# Fitting a minibinder to a GntR-family regulator

The target is a bacterial DNA-binding transcriptional regulator of the GntR family. Its site is largely helical, with tryptophans and valines bordered by charged residues.

Target sequence: MTTSAPSGPARDRVYAWLRDGIIAGELEGGRFLDEQWVSGVVGVSRTPVREAFHRLAAERFISLLPRKGAQVRTVTARELEEVYQSRRLIEGHAITQVCAARAGAPAEMAGLIEDMDRAGKARDWFAVSGLDRAFHRAIVNAAGNSVLTELYDTLRSRQQRVAVRALEARPERLPVIDAEHRTLVAALDAHDADEALRVLNQHLRPVSEVVSALGRG

Starting minibinder, 71 residues long: MSERLSLEELRKARAIALRRVFRLLDQYKEAMEEARGGSPEKKEAIEEFYQPRLREAHDIYFAIKEQIARR

Folding the sequences together gives this model.
Amino acid sequence: MTTSAPSGPARDRVYAWLRDGIIAGELEGGRFLDEQWVSGVVGVSRTPVREAFHRLAAERFISLLPRKGAQVRTVTARELEEVYQSRRLIEGHAITQVCAARAGAPAEMAGLIEDMDRAGKARDWFAVSGLDRAFHRAIVNAAGNSVLTELYDTLRSRQQRVAVRALEARPERLPVIDAEHRTLVAALDAHDADEALRVLNQHLRPVSEVVSALGRG
Amino acid sequence: MSERLSLEELRKARAIALRRVFRLLDQYKEAMEEARGGSPEKKEAIEEFYQPRLREAHDIYFAIKEQIARR
Repeated sequence: MTTSAPSGPARDRVYAWLRDGIIAGELEGGRFLDEQWVSGVVGVSRTPVREAFHRLAAERFISLLPRKGAQVRTVTARELEEVYQSRRLIEGHAITQVCAARAGAPAEMAGLIEDMDRAGKARDWFAVSGLDRAFHRAIVNAAGNSVLTELYDTLRSRQQRVAVRALEARPERLPVIDAEHRTLVAALDAHDADEALRVLNQHLRPVSEVVSALGRG
Repeated sequence: MSERLSLEELRKARAIALRRVFRLLDQYKEAMEEARGGSPEKKEAIEEFYQPRLREAHDIYFAIKEQIARR
């Protein structure tokens, strides 16, 4: 067991635990979080908890509401569409750069596909969402623009939460997603930006069941 | 000796452990809400019951996460 001496590791564990709960759906949108209850869980003072809450708010997992407290954010249908638009822009640019450099697909992408297949067979949508993000992030990072990677990272909360919901709603799409991932890797290895962009645009489309559920929410 | 869980088994254990932390947190929250307006002693008893259980559940979650990360 890892025990942390300074408040930094405690802050990191509080952050990671709450983030994971929100992504996995154990903490639903609209739910309020209390610093004291969270402090009780971790057995730490409220300072590292407050720091974790600020990080969660900065990453758009929660909203810090004056006099009301911390509330888990609800992802709207509009935000889902805006996230997909942003991903197409950022990932599309990165694809163009990787292909122009003739770098090929980042080496870790093939292993991430295999890991996603195993996690999907176990119906572990939380794991699939994290692996899917790592897969796409590898392309963004390979473009060599660290500012762009930082901007891309601000999408994590909504990107992973939507992925979990989409897979819960339509698990039969996973083989289609797998095929799209493999085609994308092949296109990057072939330095074929046009093919990679076509696959990306096909891949980054909202699931209508998720959009309808969010619109009602 | 057969303590080497597969990655799939670890992921299932992680999901169960995460759910348990939040279910205990919900029970703690409910107990404290029911004790609202009650004595400080009643609230303290609730804290003494739930806090060690919540901490243990939280620690187990991270122990599993660390095992997954080593794979």

The structures here are computed, so every contact and effect on binding is a prediction rather than a measurement. Target residues are always marked as such, and all others belong to the binder.

## Along the two binder helices

Leu25 rests against target Trp17 and Trp37, so what does p.Leu25Gln do?

The mutant scores far below the starting design, which remains the running best. It cannot be placed reliably on the target. A polar amide probably pays too much to shed its water between these aromatic rings.

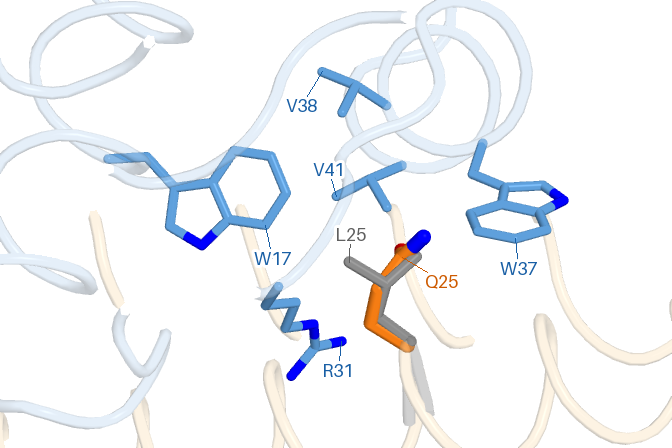
The change p.Leu25Gln is laid onto the earlier pose, with the old side chain gray, the new one orange, and target residues including Trp17 and Trp37 blue. Here and below, any dashes link polar atoms that lie close in one sampled model; only those that persist from model to model count as bonds in the text.

How does p.Arg11Tyr fare, where the arginine touches target Ala127?

It is superior by the score and becomes the running best. Tyr11 keeps that contact and adds target Arg118, Ala119 and Asp124, while binder Leu7 also reaches target Arg118. A broad, rigid ring seems to cover this patch better than a flexible chain.

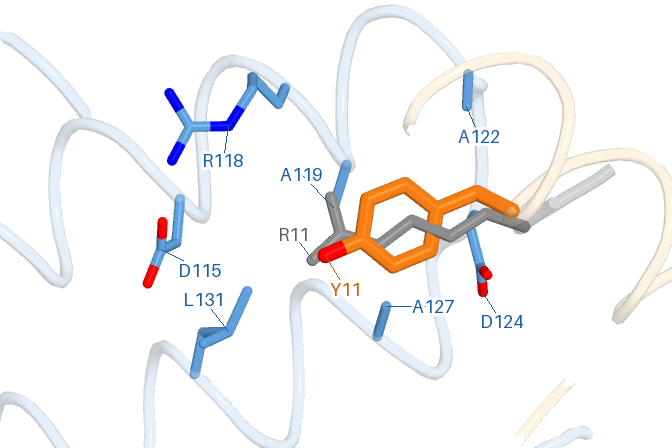
The change p.Arg11Tyr beside target Arg118, Ala119, Asp124 and Ala127.

On the second helix, Arg55 lies against target Val42 and Gly43. What follows from p.Arg55Gln?

The mutant scores about level with the running best and is not kept. Gln55 only grazes target Val41 and Val42, suggesting that the arginine's packing contributes little.

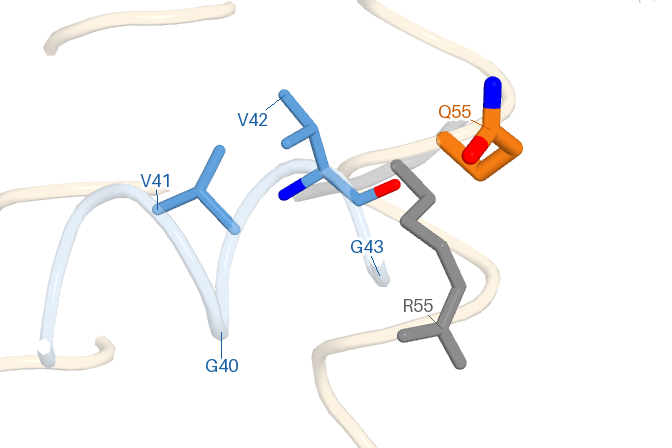
The change p.Arg55Gln near target Val41, Val42 and Gly43.

What happens when p.Tyr11Lys, p.Phe22Asn, p.His58Tyr and p.Lys65His come together? Tyr11 covers the patch around target Ala119; Phe22 meets target Trp17, Gly21, Glu26 and Leu27; His58 touches target Arg13, Trp17, Val41 and Val42; and Lys65 pairs with target Asp20 near the like charge of target Arg19.

The combination scores far below the running best and is dropped. No dependable bound arrangement emerges. Losing the rings at 11 and 22 is a plausible cause, but no single change can be blamed.

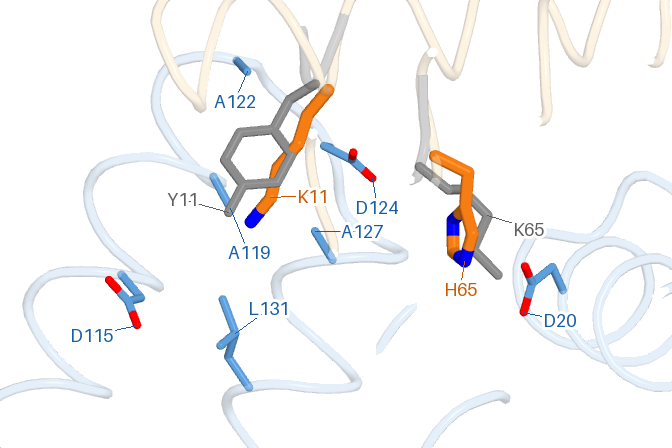
The changes p.Tyr11Lys and p.Lys65His on the earlier pose, with target Asp20, Ala119 and Asp124.

## Around target Arg13 and Trp17

Phe62 sits against target Arg13, Ala16 and Trp17. What is the effect of p.Phe62Leu?

The mutant is far inferior by the score. Leu62 merely brushes target Arg13. Although Tyr61 gains target Trp17, Leu25 loses target Trp17 and Val41, and His58 loses target Arg13. The phenyl ring may help seat both helices.

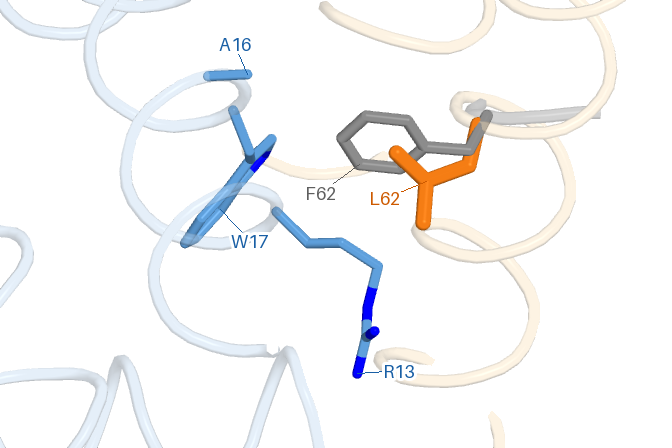
The change p.Phe62Leu with target Arg13, Ala16 and Trp17.

And p.Phe62Tyr, which adds a hydroxyl to the ring touching those same target residues?

This scores below the running best. Tyr62 retains only target Arg13. Arg55 gains a hydrogen bond to the backbone of target Gly40 and Tyr61 reaches target Trp17, but Leu7, Leu25 and His58 all lose packing. The hydroxyl perhaps pushes the ring out of place.

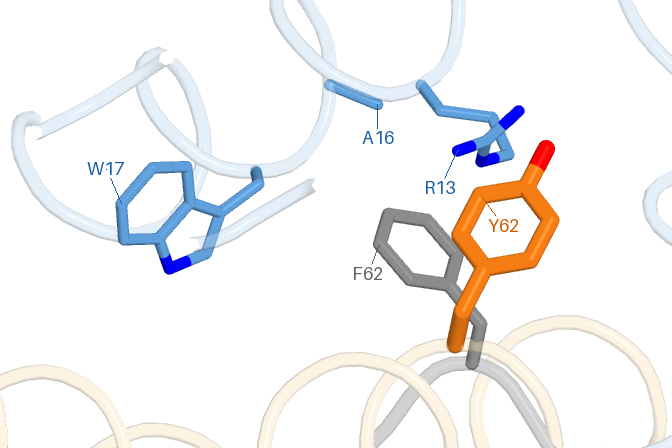
The change p.Phe62Tyr with target Arg13, Ala16 and Trp17.

What if p.Phe62Val replaces that ring, on the same patch, with a short branched side chain?

The mutant is inferior by the score, so Phe62 stays. Val62 makes no lasting target contact. All three replacements give up packing on target Ala16 and Trp17, the likely shared cost, though the contacts do not clearly explain why leucine fares worst.

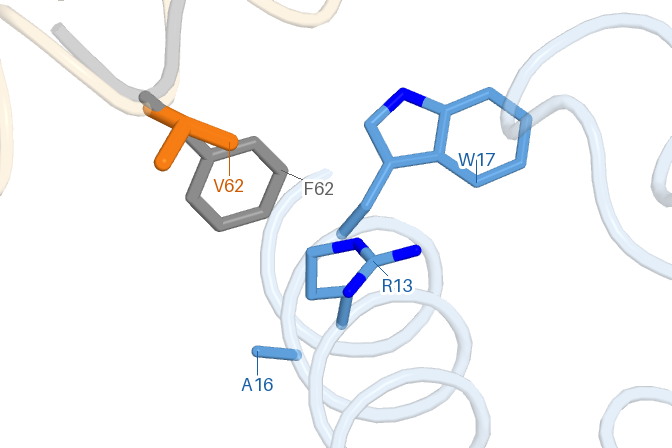
The change p.Phe62Val with target Arg13, Ala16 and Trp17.

## The borders of the site

Leu18 contacts target Asp20 and Glu26, and Tyr28 leans on target Trp37. How do p.Leu18Tyr and p.Tyr28Leu perform together?

They score far below the running best and are discarded. The mutant's placement is uncertain. Crowding at 18 or the missing ring at 28 could each be responsible.

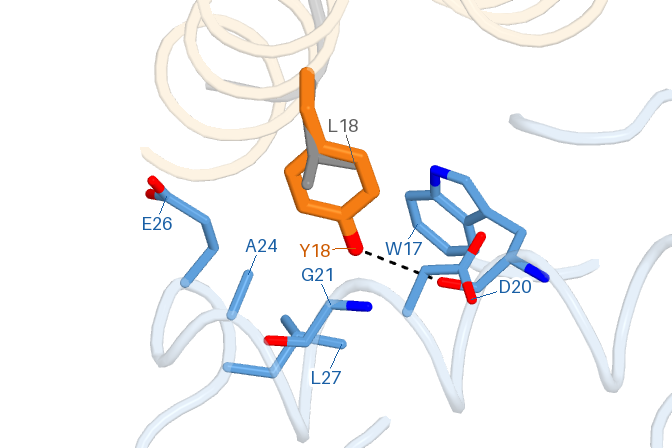
The change p.Leu18Tyr among target Asp20, Gly21 and Glu26.

Tyr11 spans target Arg118, Ala119, Asp124 and Ala127. What comes of removing its hydroxyl with p.Tyr11Phe?

The score is essentially unchanged, and Tyr11 stays. Phe11 touches the same residues, which suggests that the ring does the useful work.

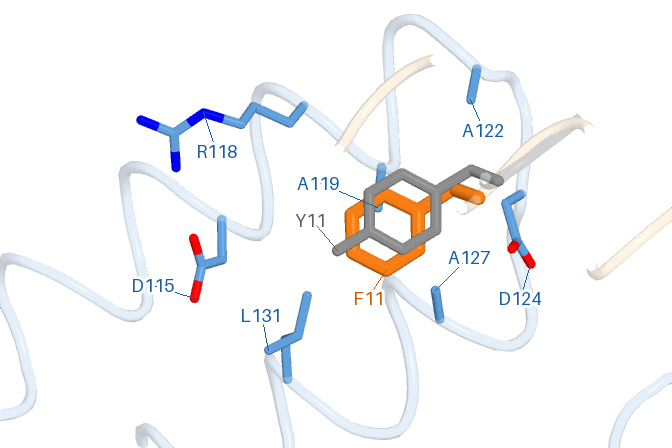
The change p.Tyr11Phe beside target Arg118, Ala119, Asp124 and Ala127.

Given the salt bridge between Asp59 and target Arg13, where does p.Asp59Trp land?

It scores below the running best and is set aside. Trp59 hardly reaches that arginine, and His58 loses contact with it. Bulk apparently cannot replace the complementary charge.

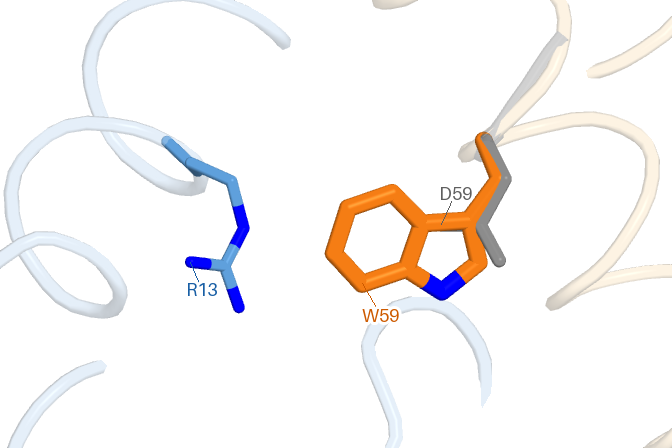
The change p.Asp59Trp next to target Arg13.

Tyr61 both presses against target Asp20 and hydrogen-bonds to it. What does p.Tyr61Ile bring?

By the score it is far inferior, so Tyr61 remains. No trustworthy complex is predicted. Isoleucine is shorter and has no side-chain donor for the carboxylate, which probably accounts for the drop.

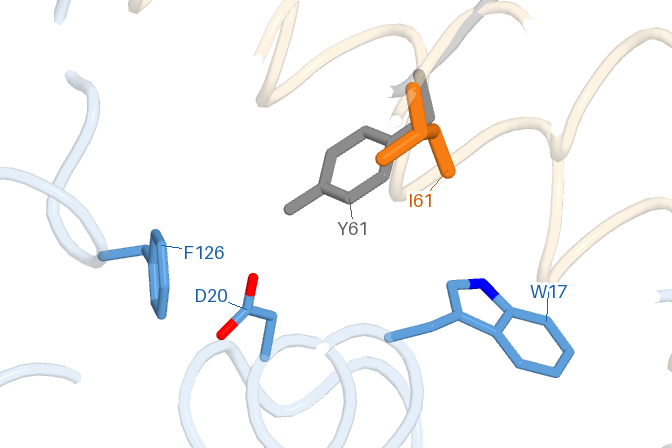
The change p.Tyr61Ile with target Trp17, Asp20 and Phe126.

Lys12 touches target Ala122, while Arg55 meets target Val42 and Gly43. What results from p.Lys12Arg with p.Arg55Tyr?

The pair roughly ties with the running best and is not carried forward. Arg12 keeps target Ala122 and hydrogen-bonds to the backbone of target Lys121, while Tyr55 rests on target Val42. Both positions look tolerant, although opposing effects could cancel.

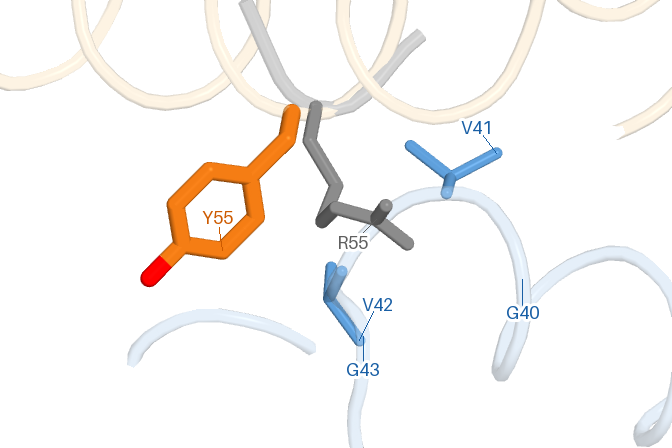
The change p.Arg55Tyr near target Val41, Val42 and Gly43.

## The helix bearing target Trp37 and Val41

In the running best, Leu25 touches target Trp17, Trp37 and Val41, and His58 touches target Arg13, Trp17, Val41 and Val42. How does p.Leu25Tyr with p.His58Ile compare?

This mutant scores above the running best and replaces it. Tyr25 lies on target Val38 and Val41, and Ile58 on target Trp17. Phe22 gains target Leu18, while Tyr28 and Gln51 gain target Val41. The hydrophobic center seems to repack more snugly, though neither change can be credited alone.

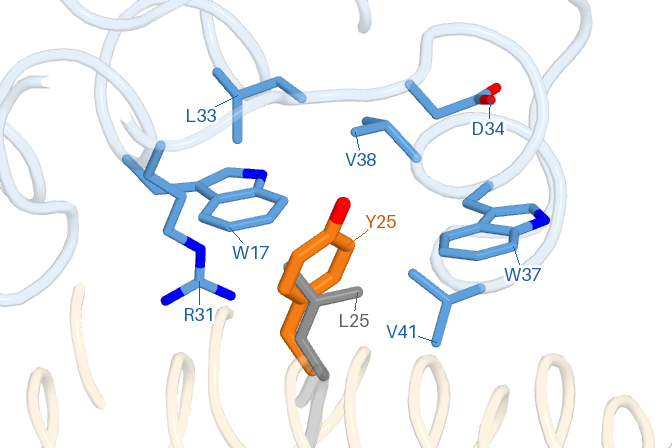
The change p.Leu25Tyr among target Trp17, Trp37, Val38 and Val41.

What about p.Glu8Trp with p.Tyr25His, when Glu8 contacts target Lys121 and Ala122, and Tyr25 covers target Val38 and Val41?

The mutant is far inferior by the score and is dropped. Trp8 lies on target Arg118 and Ala119, both of which Tyr11 loses, and Leu7 also leaves target Arg118. His25 meets target Trp37 instead of the valines. Competition with Tyr11, greater polarity at 25, or both may be at fault.

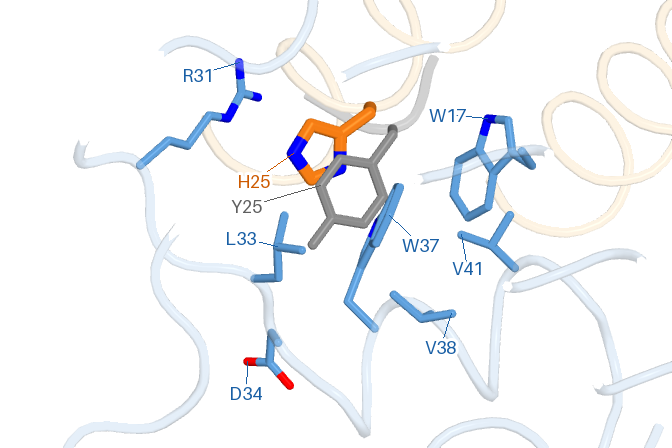
The change p.Tyr25His among target Trp17, Trp37, Val38 and Val41.

## Polar contacts across the interface

Lys29 rests on target Trp37, close to the positive target Arg31. What does p.Lys29Arg do?

It scores on a par with the running best, which stands. Arg29 preserves both the packing and the nearby like charge, so the balance presumably shifts little.

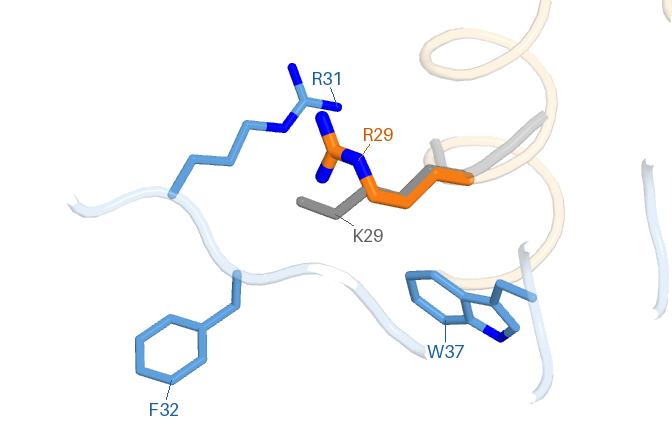
The change p.Lys29Arg with target Arg31, Phe32 and Trp37.

Ala15 only skims target Asp124. How does p.Ala15Lys turn out?

The score is about the same, and the running best holds. Lys15 hydrogen-bonds to the backbone of target Ala122 and Arg123 and lies along target Arg123 and Asp124. The cost of ordering and dehydrating a lysine may offset these contacts.

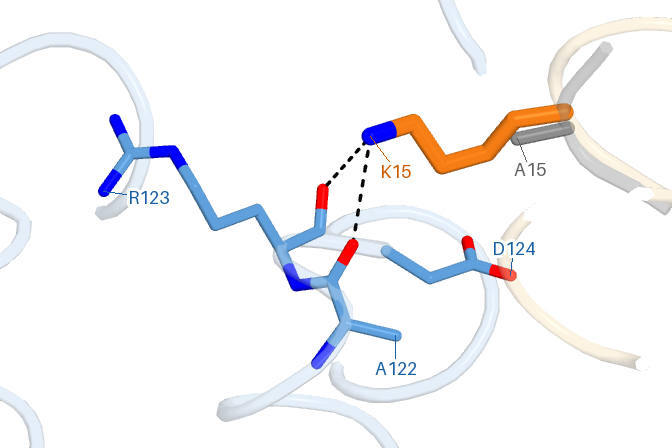
The change p.Ala15Lys beside target Ala122, Arg123 and Asp124.

What happens on combining p.Ala15Lys, p.Val21Ser, p.Lys29Arg and p.Arg55Gln? Beforehand, Ala15 skims target Asp124, Val21 touches target Trp17, Lys29 meets target Trp37 near target Arg31, and Arg55 hydrogen-bonds to the backbone of target Val42 and Gly43.

The mutant is superior by the score and becomes the running best. Ser21 keeps contact with target Trp17 and adds a hydrogen bond to it, while Tyr25 and Leu54 also reach that ring. Lys15 and Gln55 hydrogen-bond to the backbone of target Arg123 and Val42 respectively, and Arg29 keeps the lysine's neighbors. Ser21 is a tempting explanation, since the other changes each made little difference alone. However, it is never tested separately, so the credit belongs to the combination.

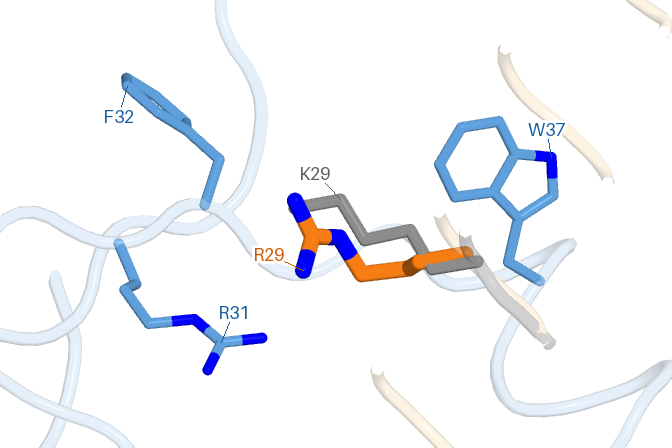
The change p.Lys29Arg beside target Arg31, Phe32 and Trp37.

## The whole interface

That mutant is the overall best, scoring far above the start with a confidently predicted interface. It carries p.Arg11Tyr, p.Ala15Lys, p.Val21Ser, p.Leu25Tyr, p.Lys29Arg, p.Arg55Gln and p.His58Ile.

Final sequence: MSERLSLEELYKARKIALRRSFRLYDQYREAMEEARGGSPEKKEAIEEFYQPRLQEAIDIYFAIKEQIARR

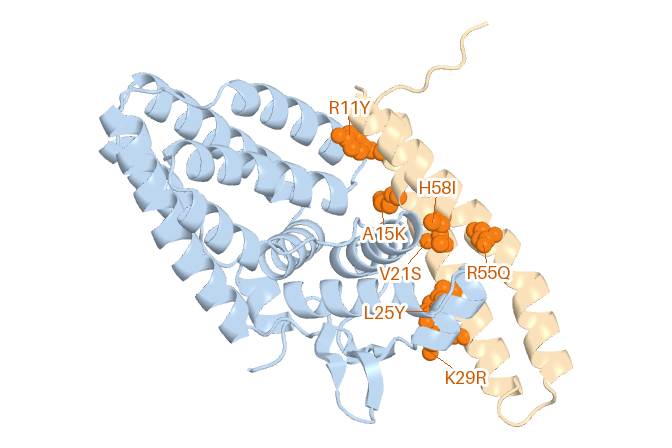
The final complex, with the target pale blue, the binder pale orange, and side chains that differ from the start as orange spheres.

The predictions favor a binder that surrounds target Trp17 and covers the nearby valines. Position 62 prefers phenylalanine, and position 25 a large, mostly hydrophobic side chain, with Tyr25 and Ile58 favored as a pair. Phe22 and Ser21 also meet target Trp17, though their separate contributions are untested. Around this center, the predictions favor an aromatic ring at 11 over target Ala119 and Ala127, Tyr61 hydrogen-bonded to target Asp20, and Asp59 opposite target Arg13. Positions 15, 29 and 55, and possibly 12, appear tolerant.

For predicted binding, avoid glutamine at 25, isoleucine at 61, tryptophan at 59, and leucine, tyrosine or valine at 62. Evidence from combined changes also cautions against Trp8 with His25, Tyr18 with Leu28, and removing the rings at 11 and 22 together.